Q: Which surface of the target does this minibinder cover? The target is the cell division protein ZapA from Pseudomonadota: MAQVTVTINSREYPIACESGQEARIMQLAGVLEEKARLLKDISGQISENMLLAMIGILVADDLLEARKNNPAPVAPAGEDAARTAAADRELSARLRVVSEKIKAVAKQIESL

The 72-residue starting design is: SPTPEELMARAEELQADLAEIRADLQMEMTRQAAEGVTGNEPVMRARIRSLLDPEQQVRENKERLERIIAAA

In silico complex, binder last:
């Protein structure tokens, strides 16, 4: 078990995570920090809990907007939609595997 | 344990793998546009954009290995 400390709106939050997840957690925190900047004009006037809730709403809004722009493949002809979804899943899985191997090589370089 | 030269060969192979994934994503986007399938374009563009971090990391890996090999 590992721990990474993230910063959101100038506050630090220690996050427990599995080893190897530190960079992903920091990347996600960067998205939250971006939303915190949109709320900068009121961030000193509300509680930390309320600010985090509003950040969560902004992230949820982005998620719903992204789902609207990438609907489940229902409207196209079934064969084309199935092929598109399978290709996307296959390509994203390949990227995930390669990315993990790149990180493993980086770690092995540190052991030299 | 692997030598720096073995790790360099792995890094070069992984860089080629990323280039293949990028080419495949771009080709799939082109195929979808030609077939009039536009609902998945934001996802495909996001996948291409997500290549930037691993591409940067493999470049850094190779630079570090070059320094190690040159120092030996």

A: Its two helices lie along ZapA's C-terminal helix, over a hydrophobic stripe running from L91 to L112. All structures and binding outcomes here are computed, not measured.

Q: What does the first trial, E28R/V37I, do?

A: Binder E28, in helix 1, grazes target T84 and A87; loop residue V37 has no lasting contact. The pair is predicted to destabilize the complex greatly. R28 forms salt bridges with target D88 and E90 but sits near R94. The binder shifts and loses contacts with target I102, probably outweighing those bridges.

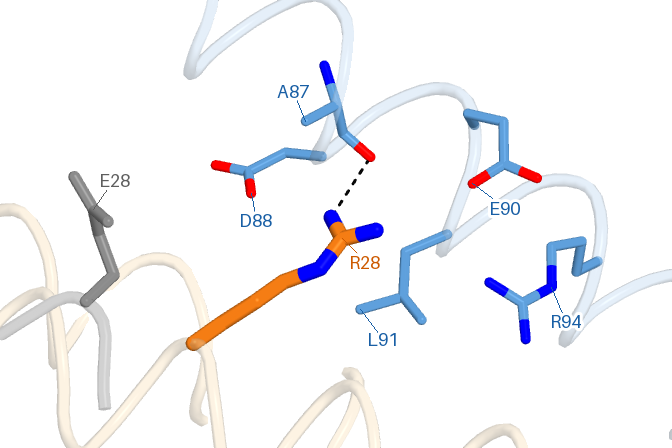
E28R, old side chain gray and new orange, with target A87, D88, E90 and R94 in blue. Only one of the repeated predictions is pictured each time, with dashes for its possible hydrogen bonds; only those that persist from model to model count as bonds in the text.

Q: And G39Q, in the loop?

A: G39 has no regular partner on ZapA. Predicted stability is essentially unchanged. Q39 only brushes target residues P73 to P76, apparently too lightly to matter.

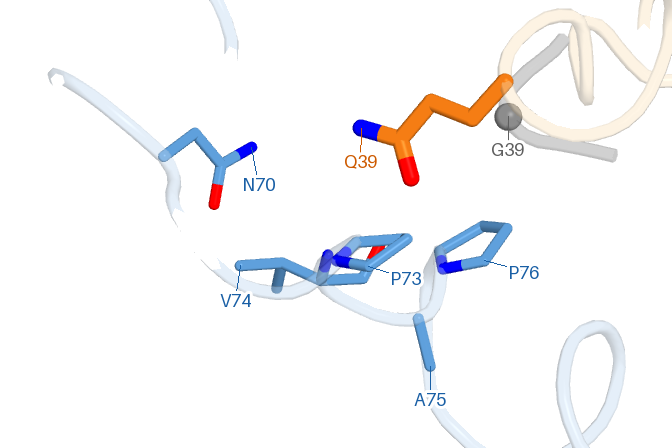
G39Q with target P73, V74, A75 and P76.

Q: What about V37H/N61L?

A: Unlike the uninvolved V37, N61 in helix 2 hydrogen-bonds to target I102's backbone and touches A106 and I109. Predicted stability stays level. H37 finds no partner, while L61 contacts the same patch plus V105 in a shifted pose. Hydrophobic contact may offset the lost bond.

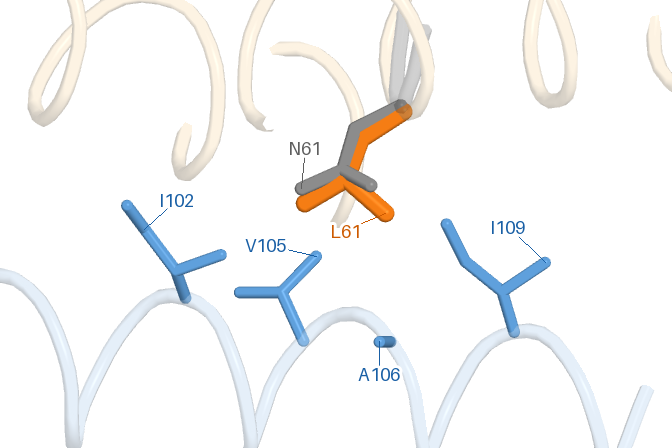
N61L with target I102, V105, A106 and I109.

Q: How does L65F fare?

A: L65, in helix 2, rests against target I109. This replacement is predicted to destabilize the complex severely, leaving no reliable binding geometry. The ring may fit poorly in leucine's space.

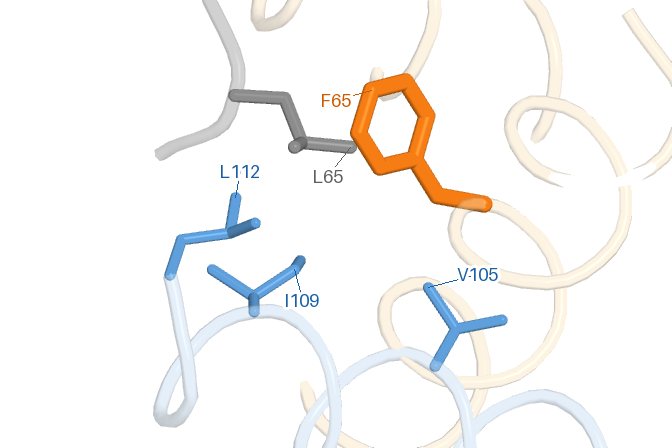
L65F overlaid on the earlier pose, with target V105, I109 and L112.

Q: And P4I/L65I?

A: P4, in helix 1, meets target L112, and L65 meets I109. Strong destabilization is predicted, and the binder cannot be placed confidently. Position 65 may need leucine's shape, though P4I could contribute.

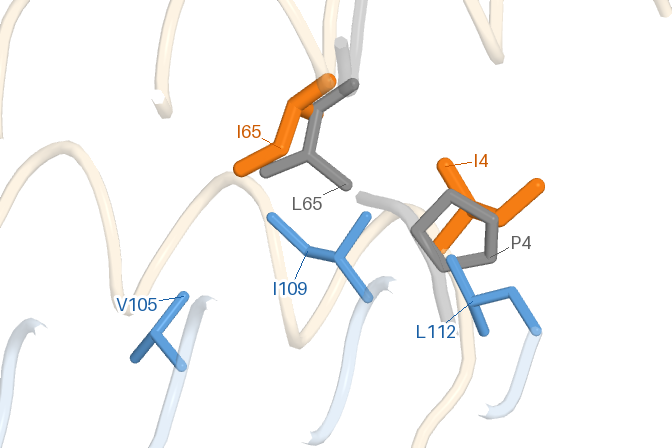
P4I/L65I overlaid on the earlier pose, with target I109 and L112.

Q: What happens with V58F/R64P?

A: These helix 2 residues contact target I102 and I109, respectively. The pair is predicted to destabilize the complex sharply, with no dependable pose. Proline probably disrupts the helix, and phenylalanine may crowd the interface.

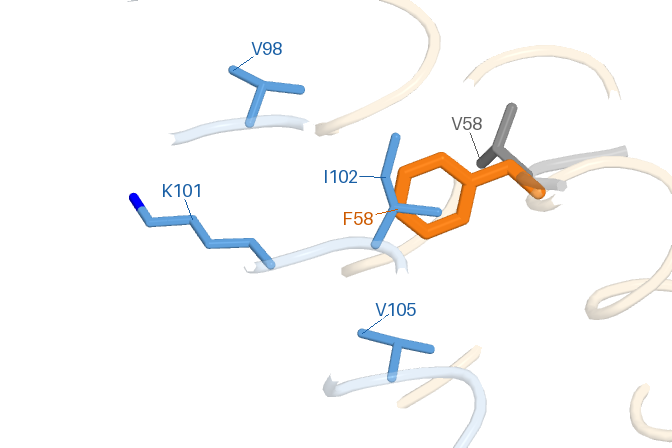
V58F overlaid on the earlier pose, with target V98, K101, I102 and V105.

Q: And P2Y/R64V?

A: P2, near the binder's N-terminus, skims target Q108 and L112; R64 leans on I109. Predicted stability hardly moves. Y2 contacts Q108 and V64 keeps I109, perhaps balancing the loss of binder R10's bond to Q108 and I68's contact with L112.

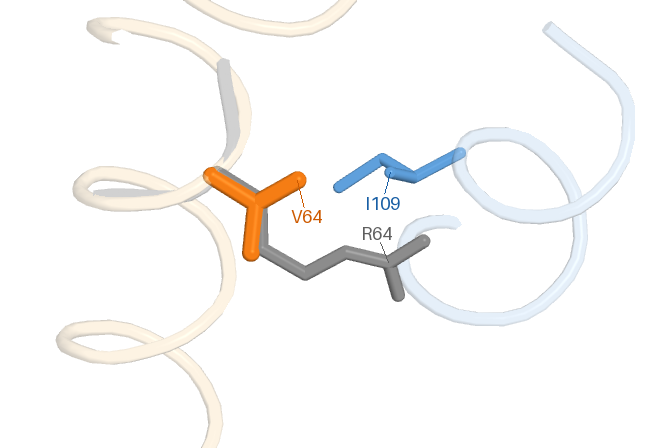
R64V with target I109.

Q: What does P54Q do?

A: The working design is still the starting sequence, whose P54, in helix 2, lightly touches target L95, S99 and I102. The replacement is predicted to stabilize the complex and is kept. Q54 hydrogen-bonds to the backbone of L95 and S99. The binder shifts, giving up some contacts with V98 and I102, while its R22 and Q26 bond to the target strand at T5 and T7. Both the new bonds and removing a helical proline may help.

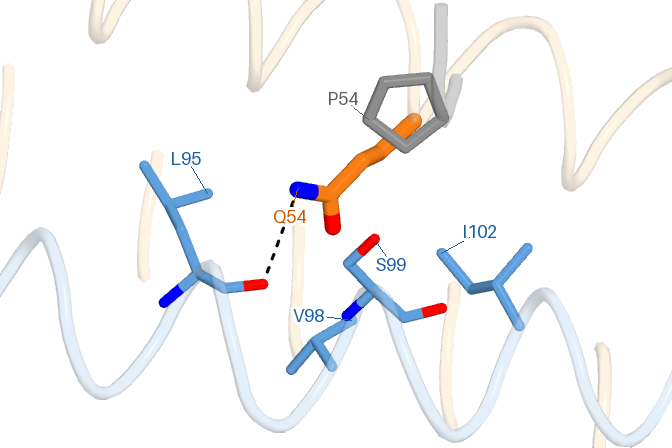
P54Q with target L95, V98, S99 and I102.

Q: From there, what about L18P/I21V?

A: In helix 1, L18 touches target V98, and I21 touches R94 and L95. Together the replacements are predicted to destabilize the complex greatly. No trustworthy pose emerges; proline likely distorts the helix, and valine offers less reach.

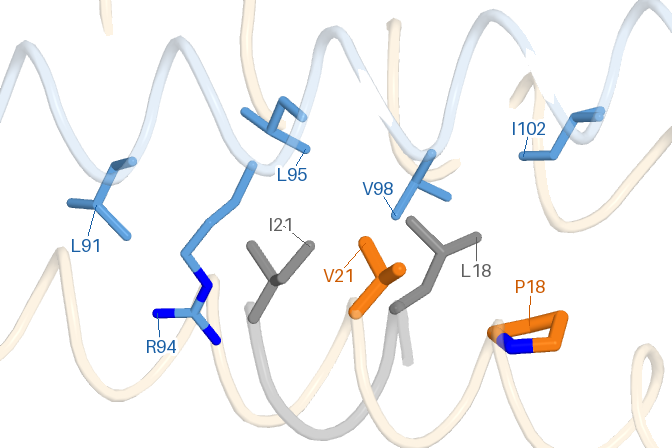
L18P/I21V overlaid on the earlier pose, with target R94, L95 and V98.

Q: And T30I/Q32R, further along helix 1?

A: T30 grazes target G30, V31 and E34, and Q32 grazes T84. Major destabilization is predicted. I30 reaches target M54 and L58, and R32 pairs with D88 but approaches R83. The binder moves and loses its strand contacts, which may be the cost.

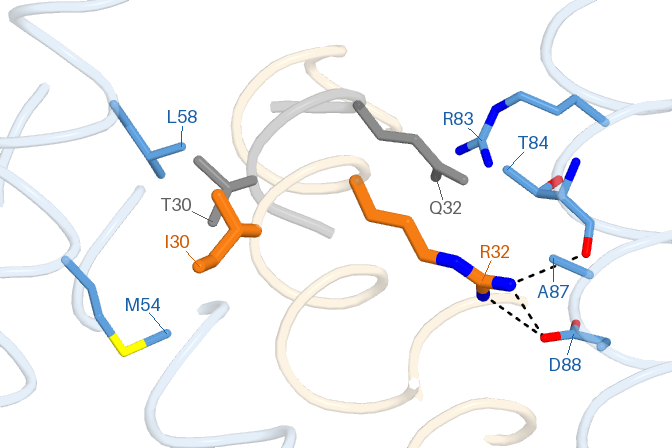
T30I/Q32R with target M54, L58, R83, T84 and D88.

Q: How about R47I?

A: R47, in helix 2, forms a salt bridge with target D88 and touches S92 and L95. Predicted stability is about the same, so the working design stands. I47 lies against D88, and contacts elsewhere are traded, suggesting the bridge is dispensable.

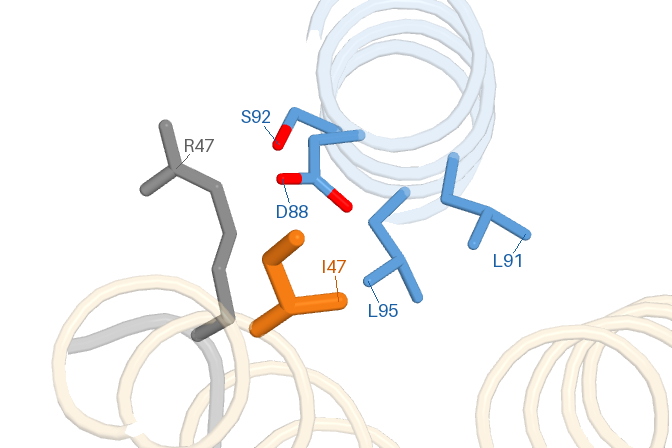
R47I with target D88, L91, S92 and L95.

Q: And R22N?

A: R22, in helix 1, bonds to target T5's backbone and forms a salt bridge with E12. The replacement is predicted to destabilize the complex. N22 instead meets target M50 in a shifted pose, and binder Q26 leaves the strand. Arginine's length and charge probably help hold this side.

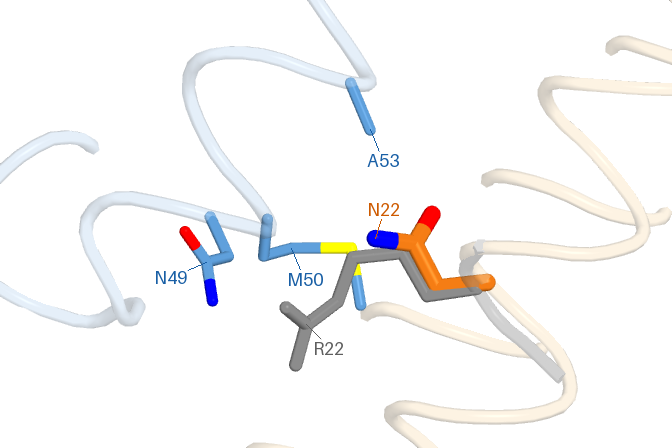
R22N with target N49, M50 and A53.

Q: What comes of I21Q/A23L?

A: I21 sits against target R94 and L95, while A23 just reaches T7. This trial is predicted to destabilize the complex severely, leaving the placement uncertain. A polar group in a hydrophobic contact is a plausible cause, though neither replacement is isolated.

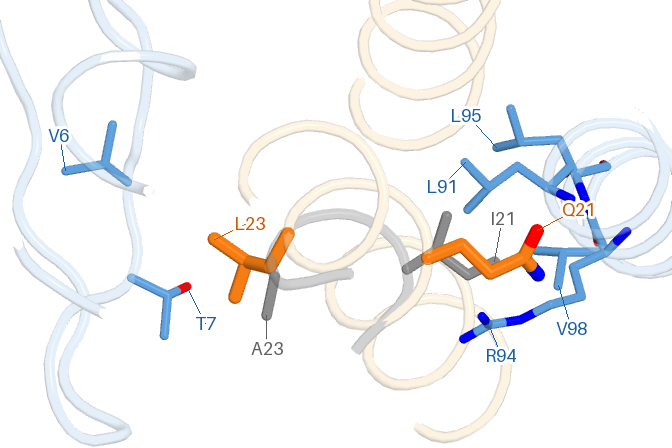
I21Q/A23L overlaid on the earlier pose, with target T7, R94 and L95.

Q: And P2Q/Q32T?

A: Both have only glancing contacts, P2 with target Q108 and L112, Q32 with T84. A large destabilization is predicted, without a reliable pose. Those slight contacts do not explain it.

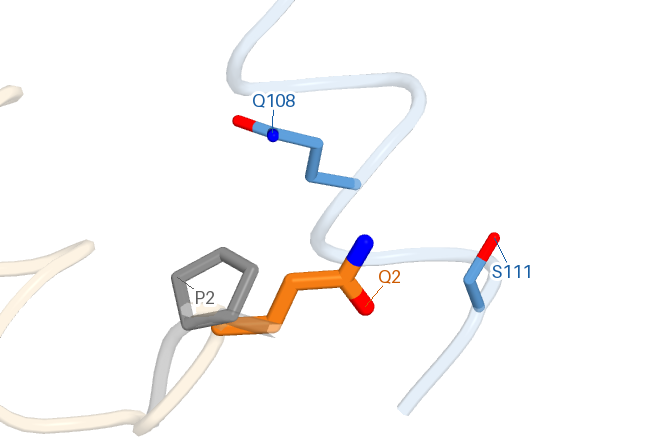
P2Q overlaid on the earlier pose, with target Q108 and S111.

Q: What about R22D/N61K?

A: R22 holds target T5 and E12; N61 holds I102, A106 and I109. The pair is predicted to destabilize the complex heavily, and the pose is unresolved. Aspartate might repel E12, while lysine would bring charge to a hydrophobic patch.

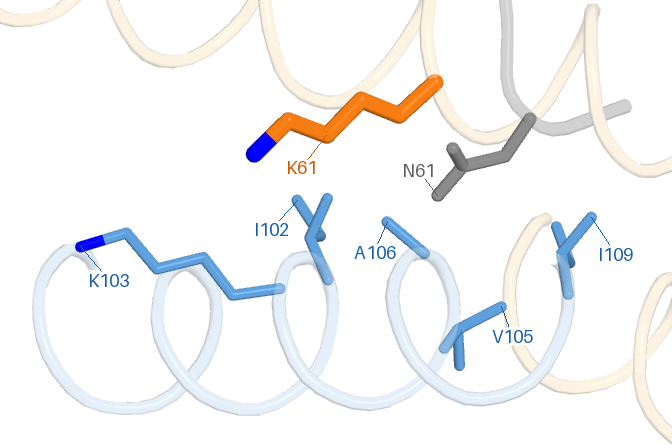
N61K overlaid on the earlier pose, with target I102, A106 and I109.

Q: And R47H/Q57E?

A: R47 contacts target D88, S92 and L95, and Q57, also in helix 2, touches I102. These replacements are predicted to stabilize the complex and join the working design. H47 hydrogen-bonds to D88 and nestles against L91, S92 and L95, while binder L25 gains contact with L91. E57 only skims I102. Histidine may suit this partly polar patch, but its effect cannot be separated from Q57E's.

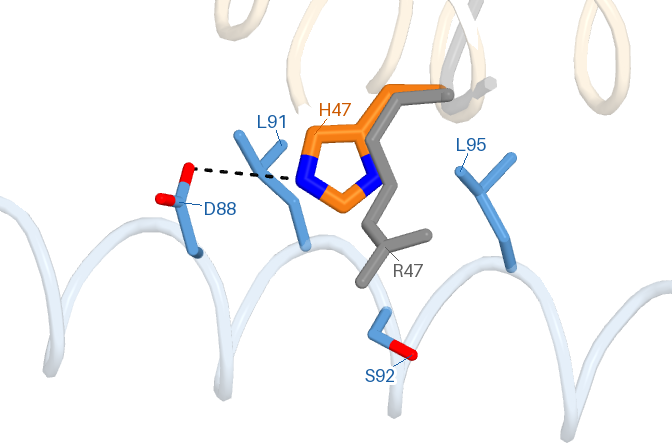
R47H with target D88, L91, S92 and L95.

Q: Which design is best overall?

A: The one carrying R47H/P54Q/Q57E, predicted to form a far more stable complex than the starting design: SPTPEELMARAEELQADLAEIRADLQMEMTRQAAEGVTGNEPVMRAHIRSLLDQEQEVRENKERLERIIAAA

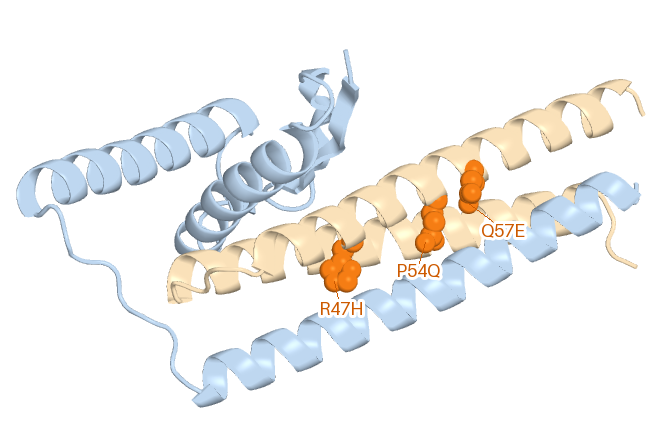
The final complex, target pale blue and binder pale orange, with R47H/P54Q/Q57E as orange spheres.

Q: So what does ZapA want from a binder?

A: The predictions favor hydrophobic side chains at binder positions 7, 14, 18, 21, 25, 51, 58, 65 and 68, covering the target's stripe from L91 to L112, with leucine preferred at 65. Alongside them, they favor hydrogen bonds from binder Q54 to the target helix backbone and from H47, in company with E57, to target D88. Binder R22 and Q26 supply long polar side chains that reach the target strand at T5 and T7.

They disfavor an aromatic ring at 65, shortening R22, and shifts that release the strand, even when a new salt bridge forms. Less certainly, because the evidence comes from paired replacements, they argue against new prolines within the helices, a smaller or polar residue at 21, lysine at 61, and arginine at 28 or 32 near the target's own arginines.